# Side-chain swaps in an antibody designed against a Pseudomonas antirepressor domain protein

A helical lysine, held between two antibody aspartates, is the most distinctive residue of this site on the antirepressor protein C-terminal domain-containing protein from Pseudomonas. All structures and binding changes described here are computed, and none is confirmed by measurement.

Target sequence: MNRTVKEAAQVLGIAESKLRDHLRSIKALNRDGTLAARHIGGGKLFMDSRVTTPERLGIRKHYAVLKVTEAGIDWLAKQLGIEIKEIPQKDSAA

Starting antibody Fv: VH: QVQLVQSGAEVKKPGASVKVSCKAFGYTLKYGYVHWVRQAPGQGLEWVGWIDMADGNTNYAQKFQGRVTMTRDTSISTAYMELSRLRSDDTAVYYCARFNFRLSAFDIWGQGTMVTVSS VL: DIQMTQSPSSVSASVGDRVTIACRASESIGDDLNWYQQRPGKAPQLLIYAASNLHSGVPSRFSGSGSGTDFTLTINSLQPEDFATYYCQQDKGMRATFGGGTKLEIK

The two are predicted to dock like this:
């Protein structure tokens, strides 16, 4: 499961701003908030390309959202010294 | 009970180096951040820097850049701070502290290590 | 780095008094402000985190308030064990700085 930074912070039980502070401290983020080159393809963090079409303009708009993989969650938990519960989170969906 | 236990007091001459250890008991210090904070006699608290126990990454206060080195040995749950080119105004108690990301605060402190620099 | 100005530098008070200690940041830090108590000869201990949250085991006579640049620690009905030095500390950007401390002395 791939998560936004906000969702990752929720799973880790920390403030989103503090998770972003950590990512900057390890130089995972460029000044503009995009993923630093040395973390691309590492299987923990990635930029997820998104497309939206504003109804009024009809023009496709491209943007990217930083995402954290399951391996990324485990990696961040270790760096932060956080114990994550082993019990799987299960949505009500079948 | 979780605690951080530091190495004993040190007396050094100007120009020497000192290495202070900080060992965790009651939990494994293999992950998370350890910060170092010092306090000169009769003075306030001064942040020195941190080490990430997971990968050894560090961040130092500008004042100590070039003179401080923080290292770790996760096999024995121990963090280290070494300060070089000591001068008399480095005389202080040096504390290690665990940063708790859930609280965004230092929740466990070592007992402190007195380092005295004198001629 | 962010400078923390703490006032007063010392306070004389009696058991049962209400004491207020102020801390000011040189720029906005949101609620990224912690308070520590340090008894003579001891390491600091966490009292309050994120400006207003009492750490586990801290008596309810302690309270914290503020956001942005101006913060306050209040101790209601001082007890003998409260005579110590108090420090504020900011944690924005993982680069901590401390206030100069407030020594609380028995009158």
């Amino acid at each position: 499961m791939n998560r936004t930074v906000k969702e990752a912070a929720q799973v880790l039980g920390i403030a989103e701003s503090k998770l972003r502070d950590h990512l900057r401290s390890i130089k995972a983020l460029n000044r503009d908030g995009t993923l630093a080159a040395r973390h691309i393809g590492g299987g923990k963090l990635f930029m997820d390309s998104r497309v939206t079409t504003p109804e009024r303009l009809g023009i496709r708009k491209h943007y990217a959202v930083l995402k954290v993989t399951e391996a990324g969650i485990d990696w961040l938990a270790k760096q932060l010294g956080i114990e994550i519960k082993e019990i799987p989170q299960k949505d009500s969906a079948a | 009970q979780v605690q951080l236990v530091q190495s004993g007091a040190e007396v050094k001459k100007p120009g020497a180096s000192v290495k202070v250890s900080c060992k965790a008991f009651g939990y494994t210090l293999k992950y998370g951040y350890v910060h170092w904070v010092r306090q000169a006699p009769g003075q306030g608290l001064e942040w020195v820097g941190w080490i990430d126990m997971a990968d050894g990454n560090t961040n130092y206060a500008q004042k100590f850049q070039g003179r401080v080195t923080m290292t770790r040995d996760t096999s024995i749950s121990t963090a280290y701070m070494e300060l070089s080119r000591l001068r008399s105004d480095d005389t202080a108690v040096y504390y290690c502290a665990r940063f708790n990301f859930r609280l965004s605060a230092f929740d466990i402190w070592g007992q402190g290590t007195m380092v005295t620099v004198s001629s | 780095d962010i400078q923390m100005t703490q006032s007063p530098s010392s306070v004389s008070a009696s058991v049962g008094d209400r004491v207020t200690i102020a801390c000011r940041a040189s720029e906005s830090i949101g609620d990224d402000l912690n308070w520590y108590q340090q008894r003579p000869g001891k390491a600091p201990q966490l009292l309050i985190y994120a400006a207003s949250n009492l750490h586990s085991g801290v008596p309810s006579r302690f309270s914290g308030s503020g956001s942005g640049t101006d913060f306050t620690l209040t101790i209601n009905s001082l007890q003998p064990e409260d005579f110590a030095t108090y420090y504020c500390q900011q944690d924005k950007g993982m680069r901590a700085t401390f206030g100069g401390g407030t020594k609380l002395e028995i009158k």

Numbering is sequential along each chain and follows no antibody convention. In the starting design, which is the initial running best, target Lys18 forms salt bridges with light-chain Asp32 and Asp91, and light-chain Met94 rests on target Asp21. The heavy-chain loops cover the surface around target His22, Ser25 and Gln79.

## Tryptophan in place of heavy-chain Phe101, serine in place of light-chain Gly30

This tryptophan and serine variant comes out behind in the prediction. Phe101 lies against target Lys18 and Leu80, whereas Gly30 has no lasting contact. The variant cannot be placed reliably on the target, so the role of each swap is unclear.

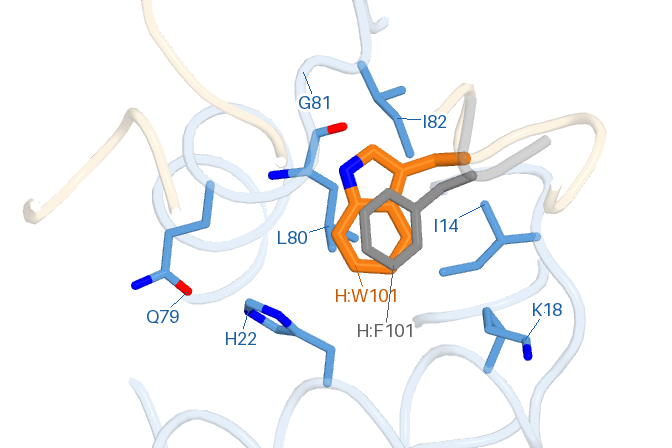
Tryptophan (orange) in place of heavy-chain Phe101 (gray), overlaid on the earlier pose near target Ile14, Lys18 and Leu80 (blue). Only one of the repeated predictions is pictured each time, with dashes for its possible hydrogen bonds; some don't hold up in repeat predictions, and the text doesn't count them.

## Lysine in place of heavy-chain Tyr33, histidine in place of light-chain Met94

Together, lysine and histidine are predicted to diminish binding sharply. Tyr33 both presses against target His22 and hydrogen-bonds to it, while Met94 meets target Asp21. Losing either fit could matter, but the variant's position is too uncertain to tell.

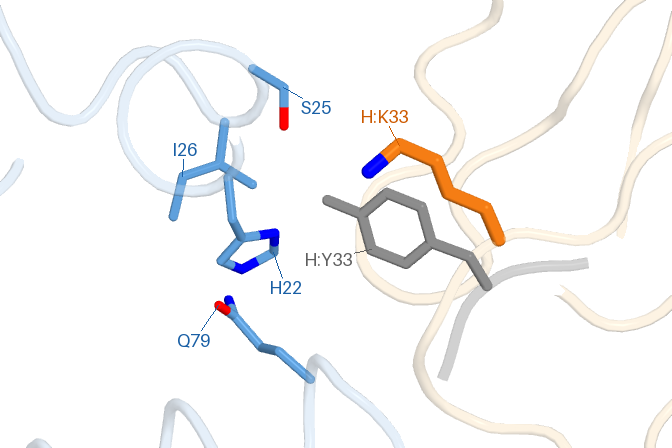
Lysine in place of heavy-chain Tyr33, with target His22, Ser25 and Ile26.

## Tryptophan in place of heavy-chain Phe101

Tryptophan alone underperforms heavily in silico. No dependable pose shows what replaces the phenyl ring's contacts with target Lys18 and Leu80. The loss is milder when light-chain Ser30 is also present, a difference the contacts do not explain.

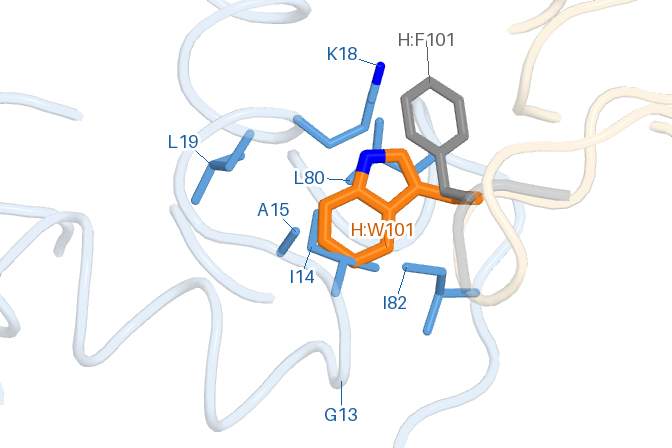
Tryptophan in place of heavy-chain Phe101, overlaid on the earlier pose near target Ile14, Lys18 and Ile82.

## Serine in place of heavy-chain Arg102, tyrosine in place of heavy-chain Ser104

With serine and tyrosine in CDR-H3, the variant falls far behind in the prediction. Arg102 hydrogen-bonds to the backbone of target Leu12, and Ser104 grazes target Lys18. The new arrangement is unresolved, but a lost bond or crowding near the lysine could contribute.

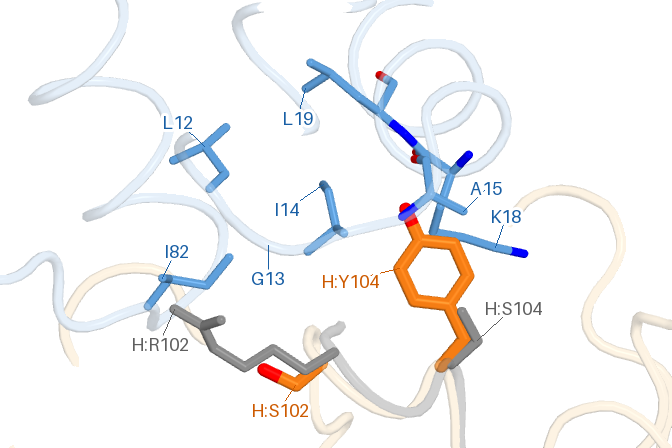
Serine and tyrosine in place of heavy-chain Arg102 and Ser104, overlaid on the earlier pose near target Leu12 and Lys18.

## Isoleucine in place of heavy-chain Arg102

A large drop in predicted binding follows the isoleucine swap, and no clear pose emerges. A hydrocarbon side chain cannot donate arginine's hydrogen bond to the target Leu12 backbone, which suggests that this bond matters.

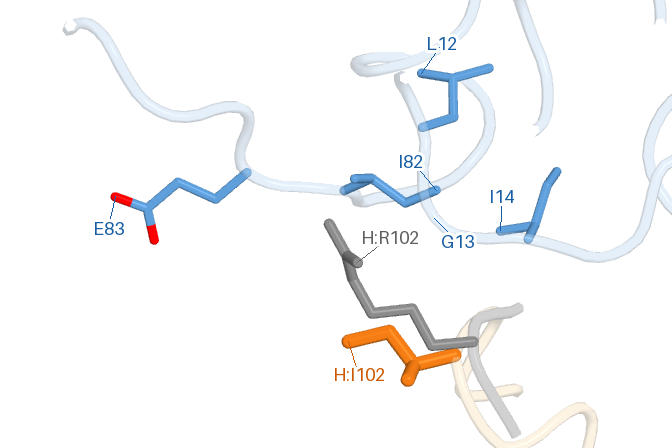
Isoleucine in place of heavy-chain Arg102, overlaid on the earlier pose near target Leu12, Gly13 and Glu83.

## Asparagine in place of heavy-chain Phe101

The asparagine variant comes out far behind in the prediction. Its placement is uncertain, but a small polar amide probably cannot reproduce the ring's packing against target Leu80 and the aliphatic stem of Lys18.

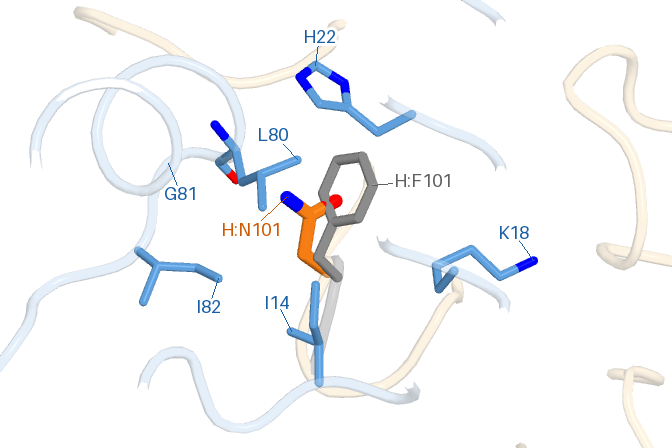
Asparagine in place of heavy-chain Phe101, overlaid on the earlier pose near target Lys18 and Leu80.

## Glutamate in place of heavy-chain Asp55

Glutamate is predicted to boost binding greatly, and this variant becomes the running best. Asp55, in CDR-H2, has no consistent partner, whereas Glu55 lies against target Ile26 and hydrogen-bonds to Gln79. The extra methylene apparently gives the same acidic group the reach it needs. Elsewhere, heavy-chain Phe99 gains contact with target Lys18.

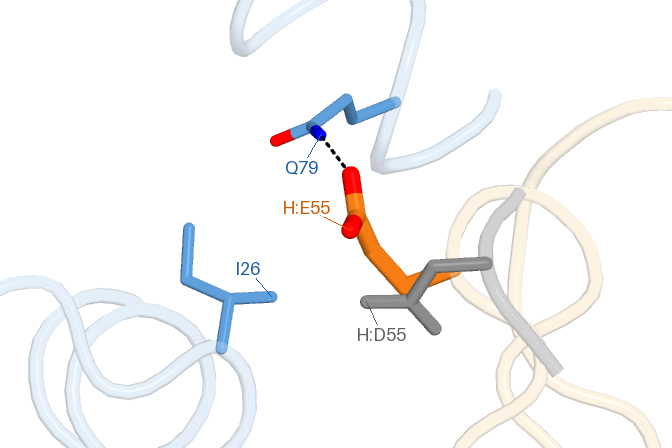
Glutamate in place of heavy-chain Asp55, with the earlier binder overlaid on the new pose near target Ile26 and Gln79.

## Tryptophan in place of heavy-chain Gly32, tyrosine in place of heavy-chain Arg102

This doubly aromatic variant greatly underperforms the new running best in silico. Before the swaps, Gly32 shares a backbone-to-backbone hydrogen bond with target Gln79, while Arg102 touches target Gly13 and bonds to the Leu12 and Glu83 backbones. The rings may disturb either backbone anchor, though no reliable pose shows which.

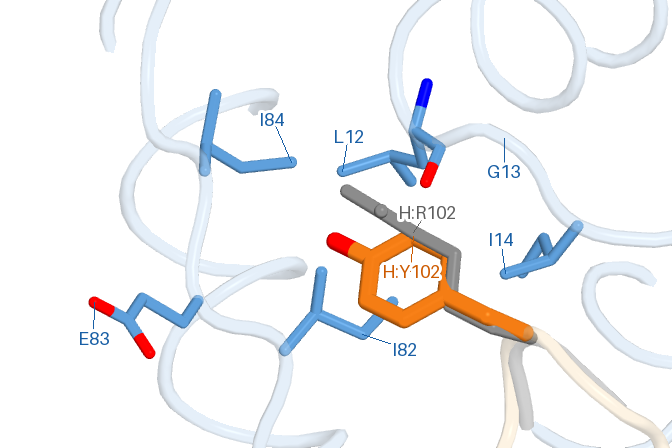
Tyrosine in place of heavy-chain Arg102, with target Leu12, Gly13 and Glu83.

## Aspartate in place of heavy-chain Asn57, tyrosine in place of heavy-chain Phe101

Predicted binding falls steeply with aspartate and tyrosine, and the complex is poorly defined. Asn57 hydrogen-bonds to the target Ser25 backbone, and aspartate lacks its amide donor. Tyrosine adds a polar hydroxyl to the ring that meets target Lys18 and Leu80. Either change might be costly.

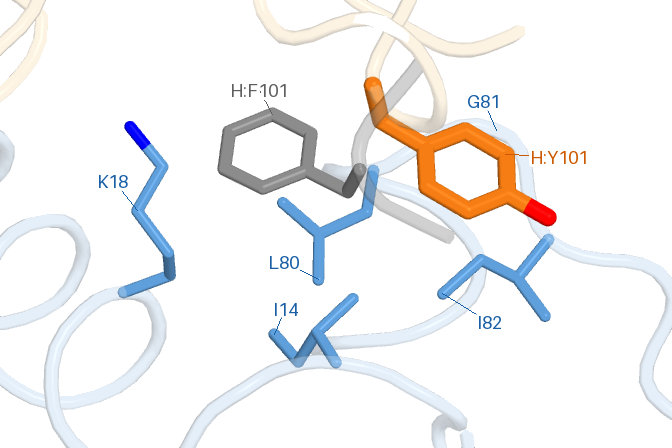
Tyrosine in place of heavy-chain Phe101, with target Ile14, Lys18 and Leu80.

## Tryptophan in place of heavy-chain Phe101, with Glu55 present

In this background, tryptophan comes out far behind in the prediction. The indole keeps phenylalanine's contacts with target Lys18 and Leu80 and adds Ile14, His22 and Ile82. Heavy-chain Glu55 gains packing against target Gln79, while heavy-chain Phe99 loses its contact with Lys18. The broader footprint does not explain the poor result.

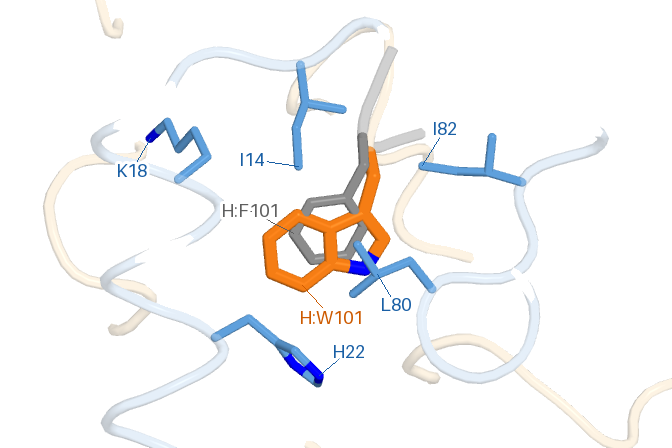
Tryptophan in place of heavy-chain Phe101, with target Ile14, Lys18, His22, Leu80 and Ile82.

## Tryptophan in place of heavy-chain Ser104

Tryptophan here is predicted to diminish binding severely. In the running best, Ser104 fits against target Lys18. The variant has no settled pose, but an indole plausibly crowds the lysine and its salt bridges.

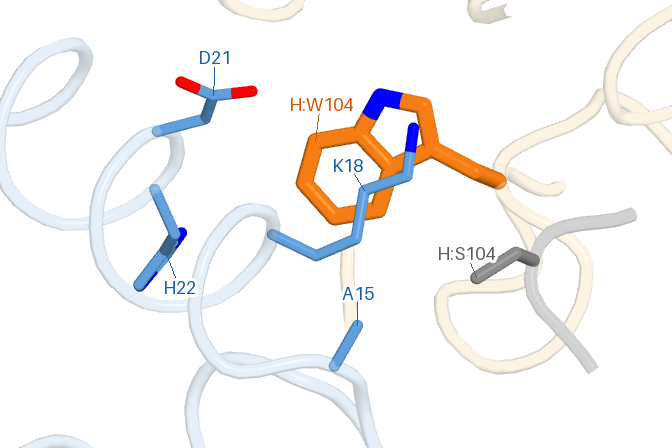
Tryptophan in place of heavy-chain Ser104, with target Ala15, Lys18 and Asp21.

## Lysine in place of heavy-chain Tyr33, arginine in place of heavy-chain Ser104

The variant with these two basic residues underperforms by a wide margin in silico. Lys33 keeps tyrosine's hydrogen bonds to target His22 and Ser25 but loses the packing against His22. Arg104, like serine, contacts target Lys18.

Elsewhere, heavy-chain Glu55 gains a salt bridge with target Arg38, heavy-chain Phe101 reaches target His22, and heavy-chain Ala54 leaves target Gln79. Lost packing, or positive charge beside Lys18, may outweigh the gains.

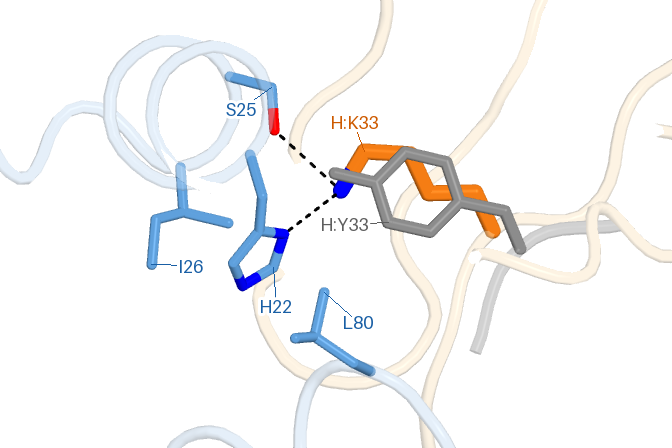
Lysine in place of heavy-chain Tyr33, with target His22, Ser25 and Leu80.

## Glutamine in place of heavy-chain Tyr31, histidine in place of light-chain Gly93

Glutamine and histidine leave the variant far behind in the prediction. Gln31 retains tyrosine's contacts with target Lys78 and Gln79 and adds Gly81. Gly93 skims target Lys18 and Asp21, whereas His93 skims only Asp21. These modest differences do not account for so large a loss.

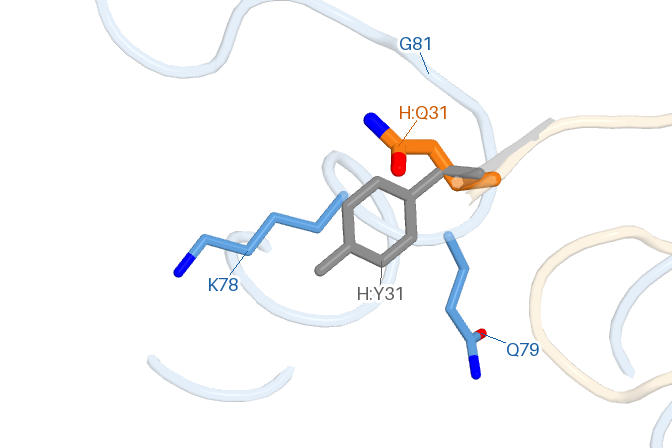
Glutamine in place of heavy-chain Tyr31, with target Lys78, Gln79 and Gly81.

## Arginine in place of heavy-chain Phe99

In silico, the arginine variant badly underperforms the running best. Phe99 rests against target Lys18, where a positive side chain could repel the lysine or compete for its aspartate partners. Without a trustworthy pose, this remains an inference.

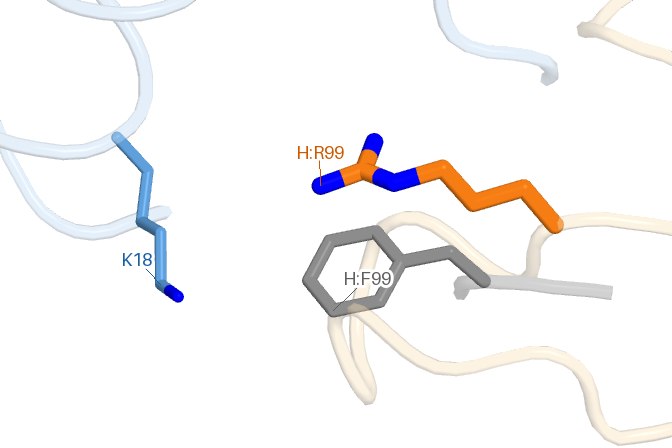
Arginine in place of heavy-chain Phe99, with target Lys18.

## Isoleucine in place of heavy-chain Asp52, tryptophan in place of heavy-chain Phe101

The isoleucine and tryptophan variant comes out ahead in the prediction, and both swaps are kept. Asp52 only brushes target His22, Ser25 and Ile26, whereas Ile52 settles against Ser25. Trp101 again extends beyond target Lys18 and Leu80 to Ile14, His22 and Ile82.

Heavy-chain Glu55 gains packing against target Gln79 as heavy-chain Tyr31 loses it. Heavy-chain Tyr33 gives up its bond to target Ser25, and heavy-chain Phe99 its contact with target Lys18.

Because tryptophan alone does much worse in the same background, Ile52 accounts for the reversal, perhaps by replacing a poorly paired charge with nonpolar surface. Isoleucine is not tried alone, so whether tryptophan helps is unknown.

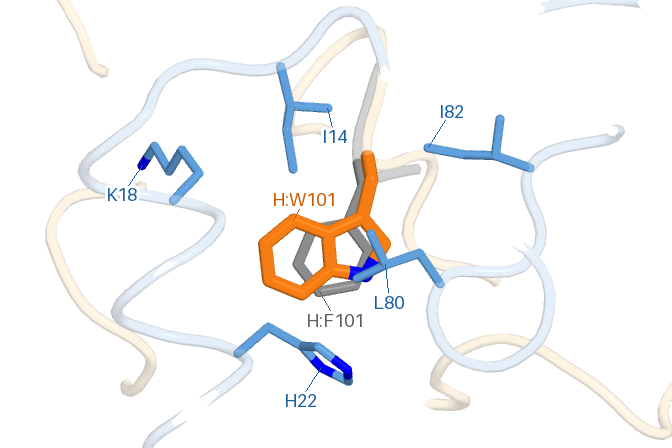
Tryptophan in place of heavy-chain Phe101, among target Ile14, Lys18, His22, Leu80 and Ile82.

## The design with heavy-chain Ile52, Glu55 and Trp101

The overall best design carries these three swaps. It far outperforms the starting antibody in silico, and its modelled interface is well defined.

Final sequence: VH: QVQLVQSGAEVKKPGASVKVSCKAFGYTLKYGYVHWVRQAPGQGLEWVGWIIMAEGNTNYAQKFQGRVTMTRDTSISTAYMELSRLRSDDTAVYYCARFNWRLSAFDIWGQGTMVTVSS VL: DIQMTQSPSSVSASVGDRVTIACRASESIGDDLNWYQQRPGKAPQLLIYAASNLHSGVPSRFSGSGSGTDFTLTINSLQPEDFATYYCQQDKGMRATFGGGTKLEIK

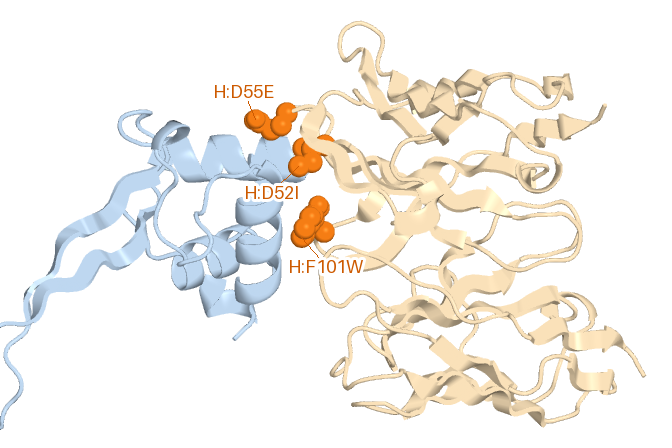
The whole final complex, with the target pale blue, the antibody pale orange and the side chains changed from the start as orange spheres.

The predictions favor an acidic setting for target Lys18, supplied by light-chain Asp32 and Asp91, though neither is varied. Nearby, they favor phenylalanine over arginine at heavy-chain 99 and a small residue at heavy-chain 104. Bulk or positive charge beside the lysine appears best avoided.

Elsewhere on the heavy chain, the favored designs keep Arg102 and Gly32 for hydrogen bonds to the target backbone. They also keep Tyr31 against target Lys78, Tyr33 against His22, and Trp50 and Asn57 at Ser25. Of these, only Arg102 is tested by a single swap.

The clearest predicted gain comes from glutamate at heavy-chain 55, long enough to reach target Gln79. At heavy-chain 101, the predictions favor a hydrophobic aromatic ring facing target Leu80: phenylalanine, or tryptophan when isoleucine occupies heavy-chain 52.